# Antibody Fv designs against an anti-sigma factor antagonist

A helical methionine stood out at the binding site of the target, an anti-sigma factor antagonist from Alphaproteobacteria. In the starting antibody Fv, every light chain side chain that packed against the target met this residue. All structures here were computed, and every effect on binding is a prediction, not a measurement.

Target sequence: MNIAEKTESGVKILMLSGRIDGQTAGELEAATSGLFDREDKLVLDLSGVAFVSSAGLRVILIGAKKMTARKAAYGLCGVRPEVMDVFKMSGFNKILTFYDDLGTALGVLGG

Starting Fv: VH: EVQLLESGGGLVQPGGSLRLSCAASGFTIEEASMAWVRQAPGKGLEWVSRIMPGVDLTHYADSVKGRFTISRDNSKNTLYLQMNSLRAEDTAVYYCAGVDFESMKRRDDPLLGAYEHWGQGTLVTVSS VL: DIQMTQSPSSLSASVGDRVTITCRASQSINDYLAWYQQKPGKAPKLLIYKASTLQTGVPSRFSGSGSGTEFSLTISGLQPDDFATYYCQQNYGTLLTFGQGTKVEIK

Computed backbone of the complex, before any changes:
Amino acid sequence: MNIAEKTESGVKILMLSGRIDGQTAGELEAATSGLFDREDKLVLDLSGVAFVSSAGLRVILIGAKKMTARKAAYGLCGVRPEVMDVFKMSGFNKILTFYDDLGTALGVLGG
Amino acid sequence: EVQLLESGGGLVQPGGSLRLSCAASGFTIEEASMAWVRQAPGKGLEWVSRIMPGVDLTHYADSVKGRFTISRDNSKNTLYLQMNSLRAEDTAVYYCAGVDFESMKRRDDPLLGAYEHWGQGTLVTVSS
Amino acid sequence: DIQMTQSPSSLSASVGDRVTITCRASQSINDYLAWYQQKPGKAPKLLIYKASTLQTGVPSRFSGSGSGTEFSLTISGLQPDDFATYYCQQNYGTLLTFGQGTKVEIK
């Protein structure tokens, strides 16, 4: 799995590609744990993500809990339909914020 | 060395209340997908409720929605099922079930409901 | 709710037999299907998840197949320890459901 990081318009962005599975969830956790504690605005770009396992869902969900507790902005963008189905079936779509793409997310959060 | 141990079952009158407990050891319940599954005497398995890892997101079977509440106390590593307005059809053995975080990492599946850890159950009898 | 229908309700078989249990979902559940074994007085035991993946420690004589709406559990070379009730369970939706069970009895 590849993780690229940038900051644009005051928003921290992690661009993810590949699979978020039991082999890679640890990489995602390592890349995000500090960000969940410090960032005021964070977007995970899943446009390159083809698969999310339950271990990956847990990492994303930790972010929702931590960012909400700090009243920080947190969202996902570019989620593919088959991956969105996983979020919907678990019910996580009701506690996560989704944007169609990165541009939309930056338009809402940037500034 | 994972263990789930249910307690709190017993005889209760219709309309009464009961709270079941499930003490977990060998894993952290906060990081686990946890559920209650019941089995009426001579009948099949019925999923009752679940609570998702890391948050208080809960789901309930229609048969118990509004009457039962799943919760956990992370400091005691314990899952609960508060059962109110009990009915005769709630008579069952109630199992605590779960998927811990190490299993999630190993299993590479996208959903949290294939339960690999089970307690031995606690009997709830709702009778006059 | 996604309804799960198992067939047959019960079957009789001898040690060494090959048995197949089927499970049908009321809508597509992709491959998000688990199989459990339960012996009298005991908790269920997970055998298979994601339709075809064996749980750790489950003997290789158990196999699962299917996707969408049709699934099967096969036991090749039935052993005395395999006489039990088997349940399928979908974990596709937010509301989880079990099949009604299939009792495998000694002939």
């Amino acid at each position: 799995m590849n993780i690229a990081e940038k900051t644009e318009s005051g928003v921290k962005i992690l661009m993810l590609s590949g699979r978020i599975d039991g082999q890679t969830a640890g990489e995602l956790e390592a890349a995000t744990s500090g960000l969940f504690d410090r960032e005021d605005k964070l977007v995970l770009d899943l446009s390159g993500v083809a698969f999310v396992s339950s271990a990956g869902l847990r990492v994303i969900l930790i972010g929702a809990k931590k960012m909400t507790a700090r009243k920080a902005a947190y969202g996902l963008c570019g989620v593919r339909p088959e991956v969105m189905d996983v979020f919907k079936m678990s019910g996580f779509n009701k506690i996560l914020t989704f944007y169609d793409d990165l541009g939309t997310a930056l338009g809402v959060l940037g500034g | 060395e994972v263990q789930l141990l249910e307690s709190g079952g017993g005889l209760v009158q219709p309309g009464g209340s009961l709270r079941l407990s499930c003490a977990a050891s060998g894993f952290t319940i906060e990081e686990a997908s946890m559920a209650w599954v019941r089995q009426a005497p001579g009948k099949g398995l019925e999923w009752v409720s679940r609570i998702m890892p890391g948050v208080d997101l809960t789901h309930y079977a229609d048969s118990v929605k509004g009457r039962f509440t799943i919760s956990r106390d992370n400091s005691k590593n314990t899952l609960y099922l508060q059962m109110n307005s009990l009915r005769a059809e709630d008579t069952a053995v109630y199992y605590c079930a779960g998927v811990d975080f190490e299993s999630m990492k190993r299993r590479d599946d996208p959903l949290l409901g294939a339960y690999e850890h089970w307690g031995q159950g606690t009997l709830v009898t709702v009778s006059s | 709710d996604i309804q799960m229908t198992q067939s047959p309700s019960s079957l009789s078989a001898s040690v060494g037999d090959r048995v197949t249990i089927t499970c049908r979902a009321s809508q597509s559940i992709n491959d998000y299907l688990a199989w459990y074994q339960q012996k009298p007085g005991k908790a269920p035991k997970l055998l298979i998840y994601k339709a075809s993946t064996l749980q750790t420690g489950v003997p290789s004589r158990f196999s699962g197949s299917g996707s969408g709406t049709e699934f099967s559990l096969t036991i090749s070379g039935l052993q005395p320890d395999d006489f039990a009730t088997y349940y399928c369970q979908q974990n596709y939706g937010t509301l989880l459901t079990f099949g009604q069970g299939t009792k495998v009895e000694i002939k």

HC and LC denote the binder's heavy and light chains, each numbered sequentially rather than by an antibody scheme. The methionine was target M89. Nearby lay a hydrophobic surface including target F51, L61, V86 and F92, along with the charged R19, D21, R58 and K65.

## Trial 1: HC G54Q/D108L

HC G54Q/D108L was predicted to be strongly unfavorable for binding compared with the starting design. HC G54, in CDR-H2, had only grazed target K65. HC D108, in CDR-H3, had formed a salt bridge with target R19, hydrogen-bonded to the G22 backbone and rested against the like-charged D21.

The variant could not be placed reliably on the target. Leucine cannot supply the aspartate's polar interactions, which may explain the loss, but neither replacement was tested alone.

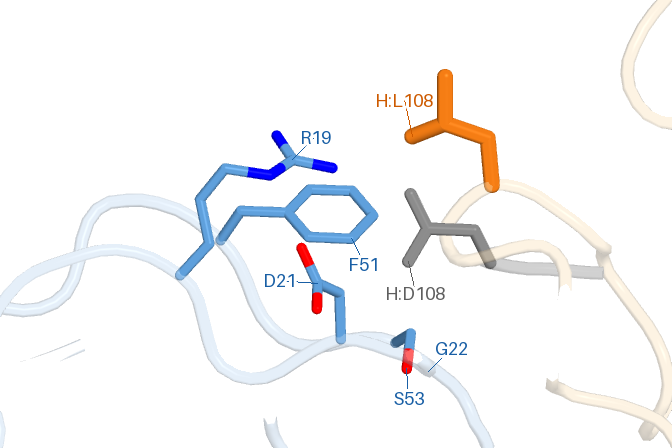
HC D108L is laid onto the earlier design's pose near target R19, D21 and G22, with the old side chain gray, the new one orange and target residues blue. Dashes in these pictures mark polar contacts in a single prediction; a bond that most other predictions lack is treated as absent in the text.

## Trial 2: HC E31D

In the predictions, HC E31D roughly matched the starting design, which was retained. Both glutamate and aspartate at this CDR-H1 position lay against target R58 and formed a salt bridge with it. The long, flexible arginine could apparently reach either carboxylate.

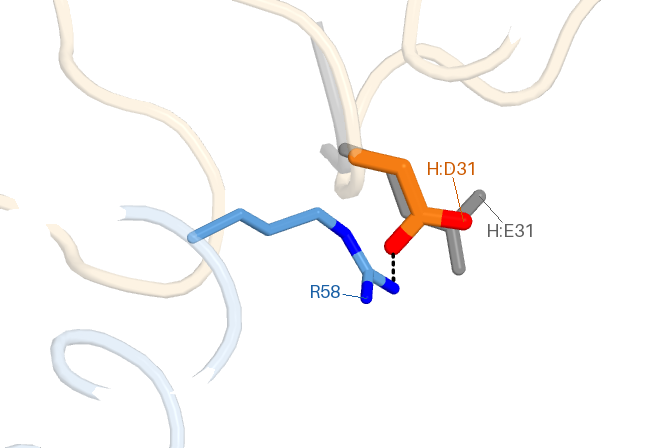
HC E31D is shown beside target R58.

## Trial 3: HC P110G

HC P110G was expected to lower affinity sharply and was dropped. The proline ring in CDR-H3 had nestled against target F51 and V86, whereas the glycine variant had no dependable bound structure. Glycine removes that nonpolar surface and frees the backbone, so both packing and loop shape may have suffered.

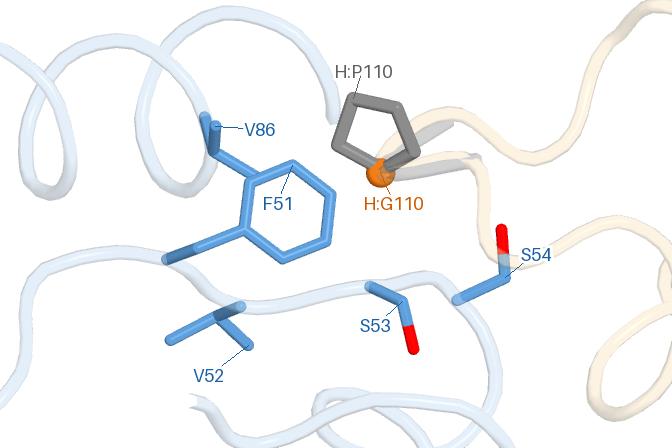
HC P110G is shown near target F51, S54 and V86.

## Trial 4: HC M104W

HC M104W gave a much weaker predicted binder than the starting design and was set aside. The CDR-H3 methionine had rested on target S54, and with tryptophan the binding arrangement became uncertain. A slender, flexible side chain may fit against this helix more easily than a rigid indole.

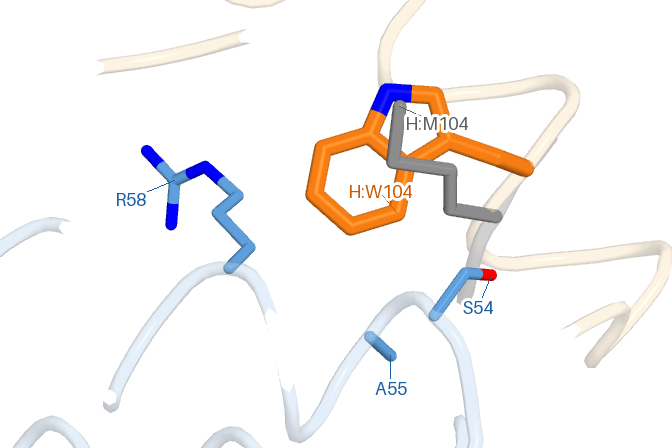
HC M104W is shown beside target S54, A55 and R58.

## Trial 5: HC P53V

HC P53V was modelled as a better binder and became the best design so far. The CDR-H2 proline had just brushed target L61, while valine packed against R58, whose long aliphatic stem can accommodate a nonpolar neighbor. This contact, or a less constrained loop backbone, may have outweighed the accompanying loss of packing between HC F101 and target A55.

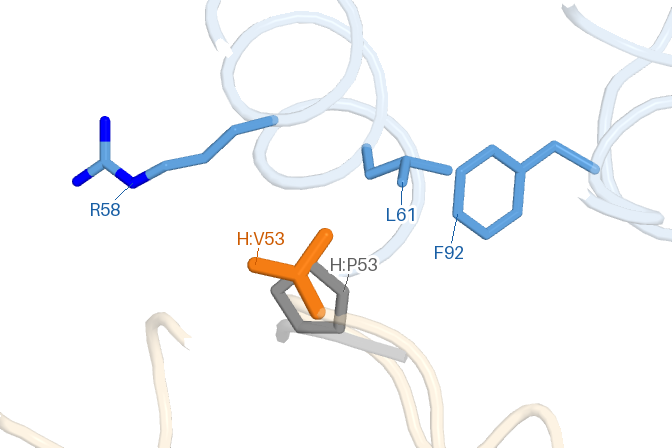
HC P53V is shown with target R58, L61 and F92.

## Trial 6: HC D108E and LC T94Y

The computed effect of HC D108E with LC T94Y was highly unfavorable, so the HC P53V design stood. HC D108 had paired with target R19 next to D21 and G22, and LC T94, in CDR-L3, had skimmed target K88 through G91.

No trustworthy complex emerged. Glutamate kept the charge but may have carried it to a poorer spot near the acidic D21, or tyrosine may have crowded the target. The trial could not separate these possibilities.

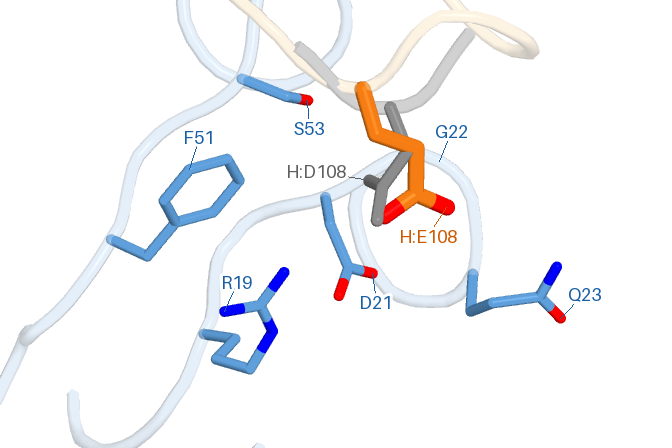
HC D108E is shown near target R19, D21 and G22.

## Trial 7: HC L112P and LC Y32N

HC L112P with LC Y32N fell far below the best design so far in predicted binding and was discarded. In CDR-H3, HC L112 had touched target S54 and F92, but proline kept only S54. In CDR-L1, LC Y32 had covered target M89, while asparagine found no lasting partner.

HC P110 gained a backbone hydrogen bond with target S54, and HC L111 reached S90. These gains apparently did not offset the lost hydrophobic packing, although each replacement's share was unknown.

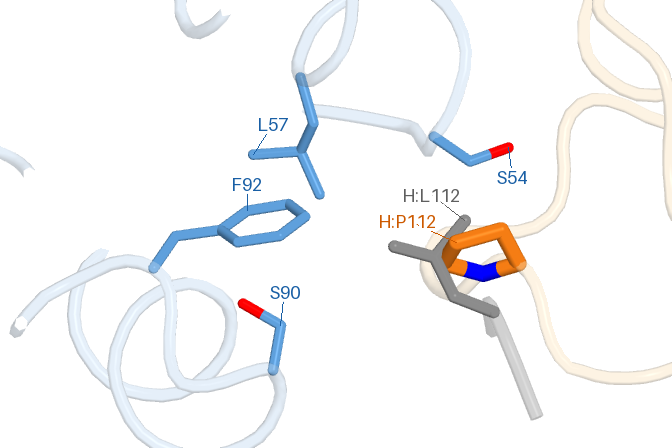
HC L112P is shown among target S54, L57, S90 and F92.

## Trial 8: HC L57W

HC L57W was expected to reduce affinity greatly and was not kept. The CDR-H2 leucine had lain against target G91 and F92, and the tryptophan variant did not settle into a credible complex. A close approach to the target backbone at G91 may have left too little room for the larger ring system.

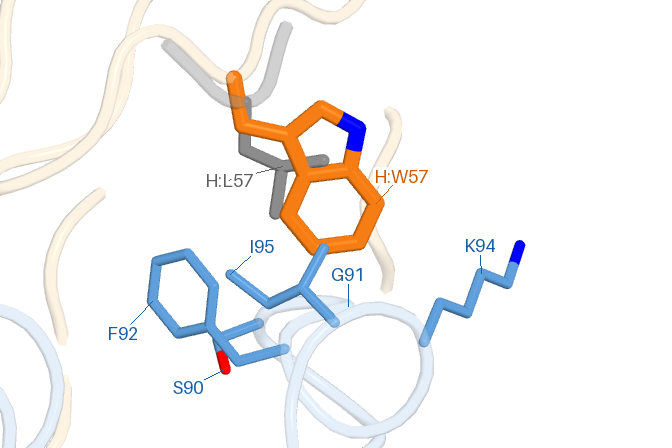
HC L57W is shown near target G91, F92 and I95.

## Trial 9: LC Y32W

LC Y32W was a weaker predicted binder than the best design so far, so tyrosine stayed. Tryptophan preserved the packing on target M89 and also reached V86. The contacts did not explain the decline, and touching more of the target was evidently not enough.

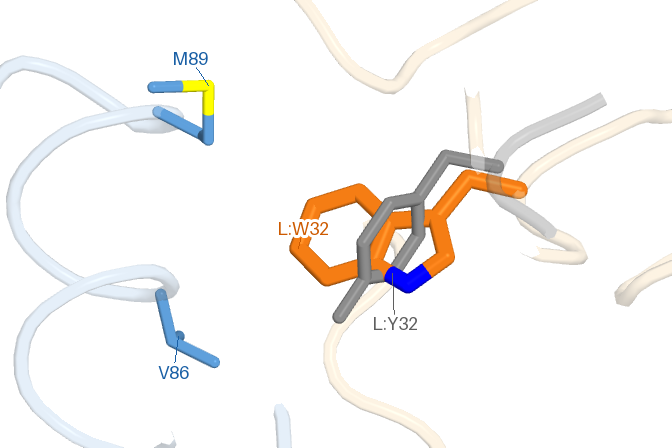
LC Y32W is shown beside target V86 and M89.

## Trial 10: HC G54L

HC G54L was computed to bind better and was carried forward alongside HC P53V. Glycine had made only glancing contact with target K65. Leucine packed against R58, L61 and I62, and its backbone hydrogen-bonded to K65. The gain probably came from covering a largely nonpolar helix face that glycine, with no side chain, could not fill.

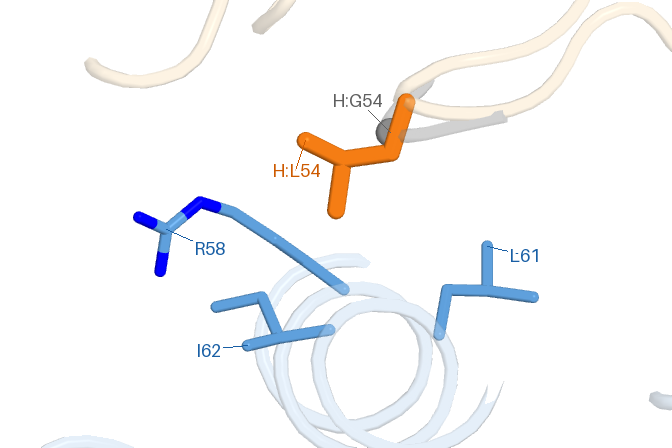
HC G54L is shown against target R58, L61 and I62.

## Trial 11: HC L112F and LC Y92A

HC L112F with LC Y92A was predicted to be favorable for binding, and both joined the best design so far. Phenylalanine retained the leucine's contacts with target S54 and F92 and added L57 and S90. In CDR-L3, LC Y92 had packed on target M89, which alanine hardly reached.

Fuller filling of the hydrophobic space beside target F92 was a plausible explanation, but neither replacement could be credited separately.

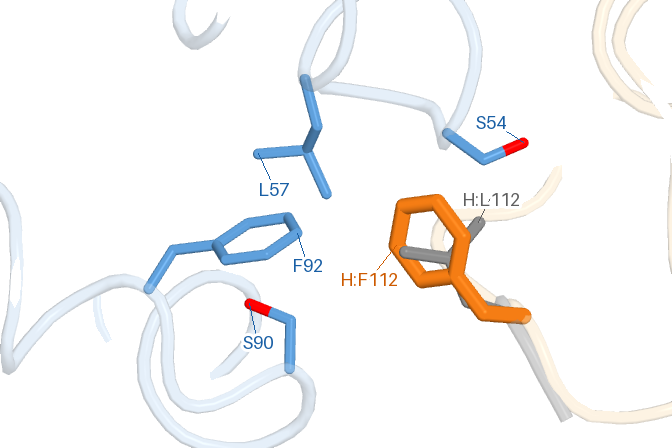
HC L112F is shown among target S54, L57, S90 and F92.

## Trial 12: LC Y32K

LC Y32K trailed the best design so far by a wide margin in predicted binding and was rejected. Unlike tyrosine, lysine held no consistent contact with target M89. HC R50 lost its hydrogen bond to the M89 backbone and HC M52 came away from S90, although HC P110 picked up S53. A flexible, charged side chain was probably a poor substitute for an aromatic face against methionine.

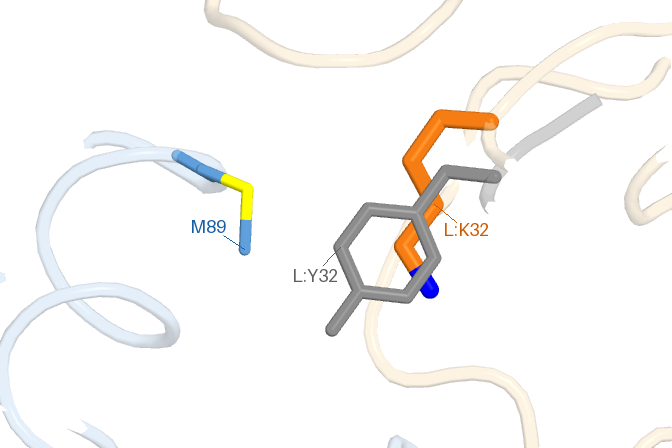
LC Y32K is shown beside target M89.

## Trial 13: HC P110W

HC P110W was expected to cost a great deal of affinity, and proline was retained. Proline had packed on target F51, V86 and M89. Tryptophan kept V86 but otherwise moved to V52, S53 and L57, hydrogen-bonding to the V52 backbone.

HC V55, F101 and M104 gained contacts, but the salt bridge from HC D108 to target R19 disappeared, as did the HC L54 hydrogen bond to K65 and the HC F112 packing on S54. The bulky ring seemed to fit only by disturbing the wider interface.

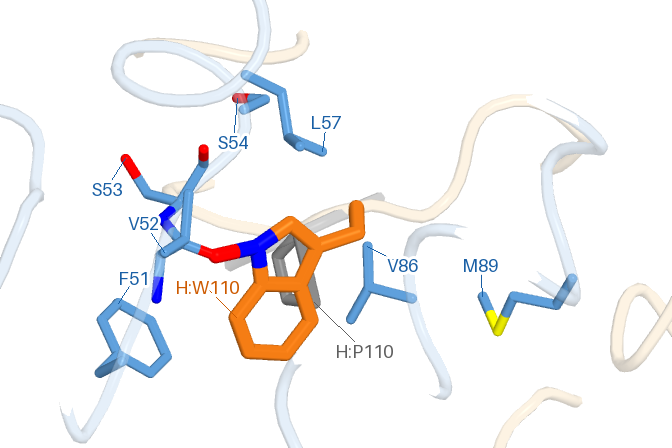
HC P110W is shown among target F51, V52, S53, L57, V86 and M89.

## Trial 14: HC M104R

HC M104R was a far weaker binder in the predictions and was not adopted. Methionine had lain against target S54 and A55, whereas arginine made no persistent contact. HC L54 also lost its interactions with target I62 and K65, and HC P110 left F51. Together with the tryptophan result, this suggested a spot suited to a slim, uncharged side chain, and the nearby target R58 may also have repelled arginine.

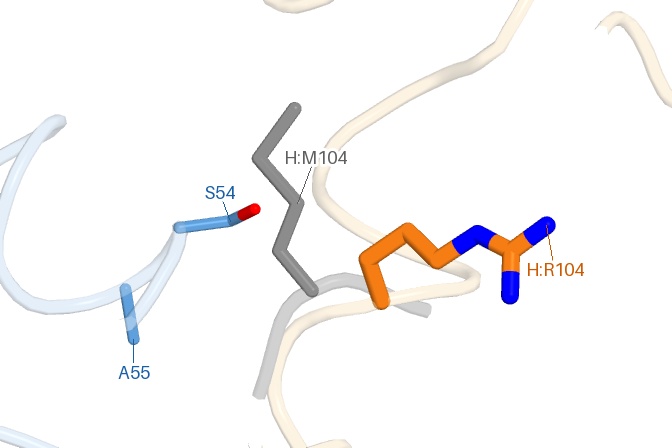
HC M104R is shown beside target S54 and A55.

## The final design and the target's preferences

The best design overall carried HC P53V/G54L/L112F and LC Y92A. It was predicted to bind far better than the starting Fv, with a confidently modelled interface.

Final Fv: VH: EVQLLESGGGLVQPGGSLRLSCAASGFTIEEASMAWVRQAPGKGLEWVSRIMVLVDLTHYADSVKGRFTISRDNSKNTLYLQMNSLRAEDTAVYYCAGVDFESMKRRDDPLFGAYEHWGQGTLVTVSS VL: DIQMTQSPSSLSASVGDRVTITCRASQSINDYLAWYQQKPGKAPKLLIYKASTLQTGVPSRFSGSGSGTEFSLTISGLQPDDFATYYCQQNAGTLLTFGQGTKVEIK

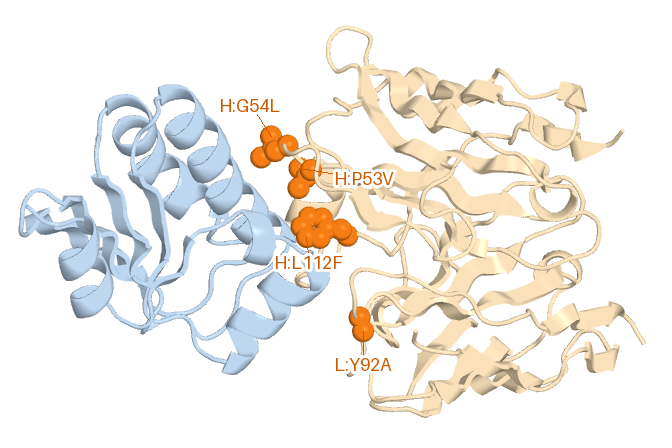
The whole final complex is shown with the target pale blue, the binder pale orange and side chains that differ from the start as orange spheres.

The predictions favored nonpolar side chains sized to their surroundings. In CDR-H2, these were HC L54 against target R58, L61 and I62, and HC M52 and L57 around F92. HC V53 also helped, although its R58 contact was absent from the final model. In CDR-H3, they were HC M104 against target S54 and A55, HC P110 against F51, V86 and M89, and HC F112 beside L57 and F92, the last tested only together with LC Y92A. Tyrosine was the preferred residue at LC 32, covering target M89.

Acidic side chains met the target's basic residues: HC E30 with K65, glutamate or aspartate at HC 31 with R58, and HC D108 with R19. Both variants that altered HC D108 fared badly, though each carried another replacement. Hydrogen bonds to the target backbone, from HC D109 at S54 and from HC R50 and LC T94 at M89, completed the interface.

The predictions argued against tryptophan at HC 57, 104 and 110 or LC 32, glycine at HC 110, and positive charge at HC 104 or LC 32. They favored filling unused hydrophobic surface while leaving the existing packing and salt bridges in place.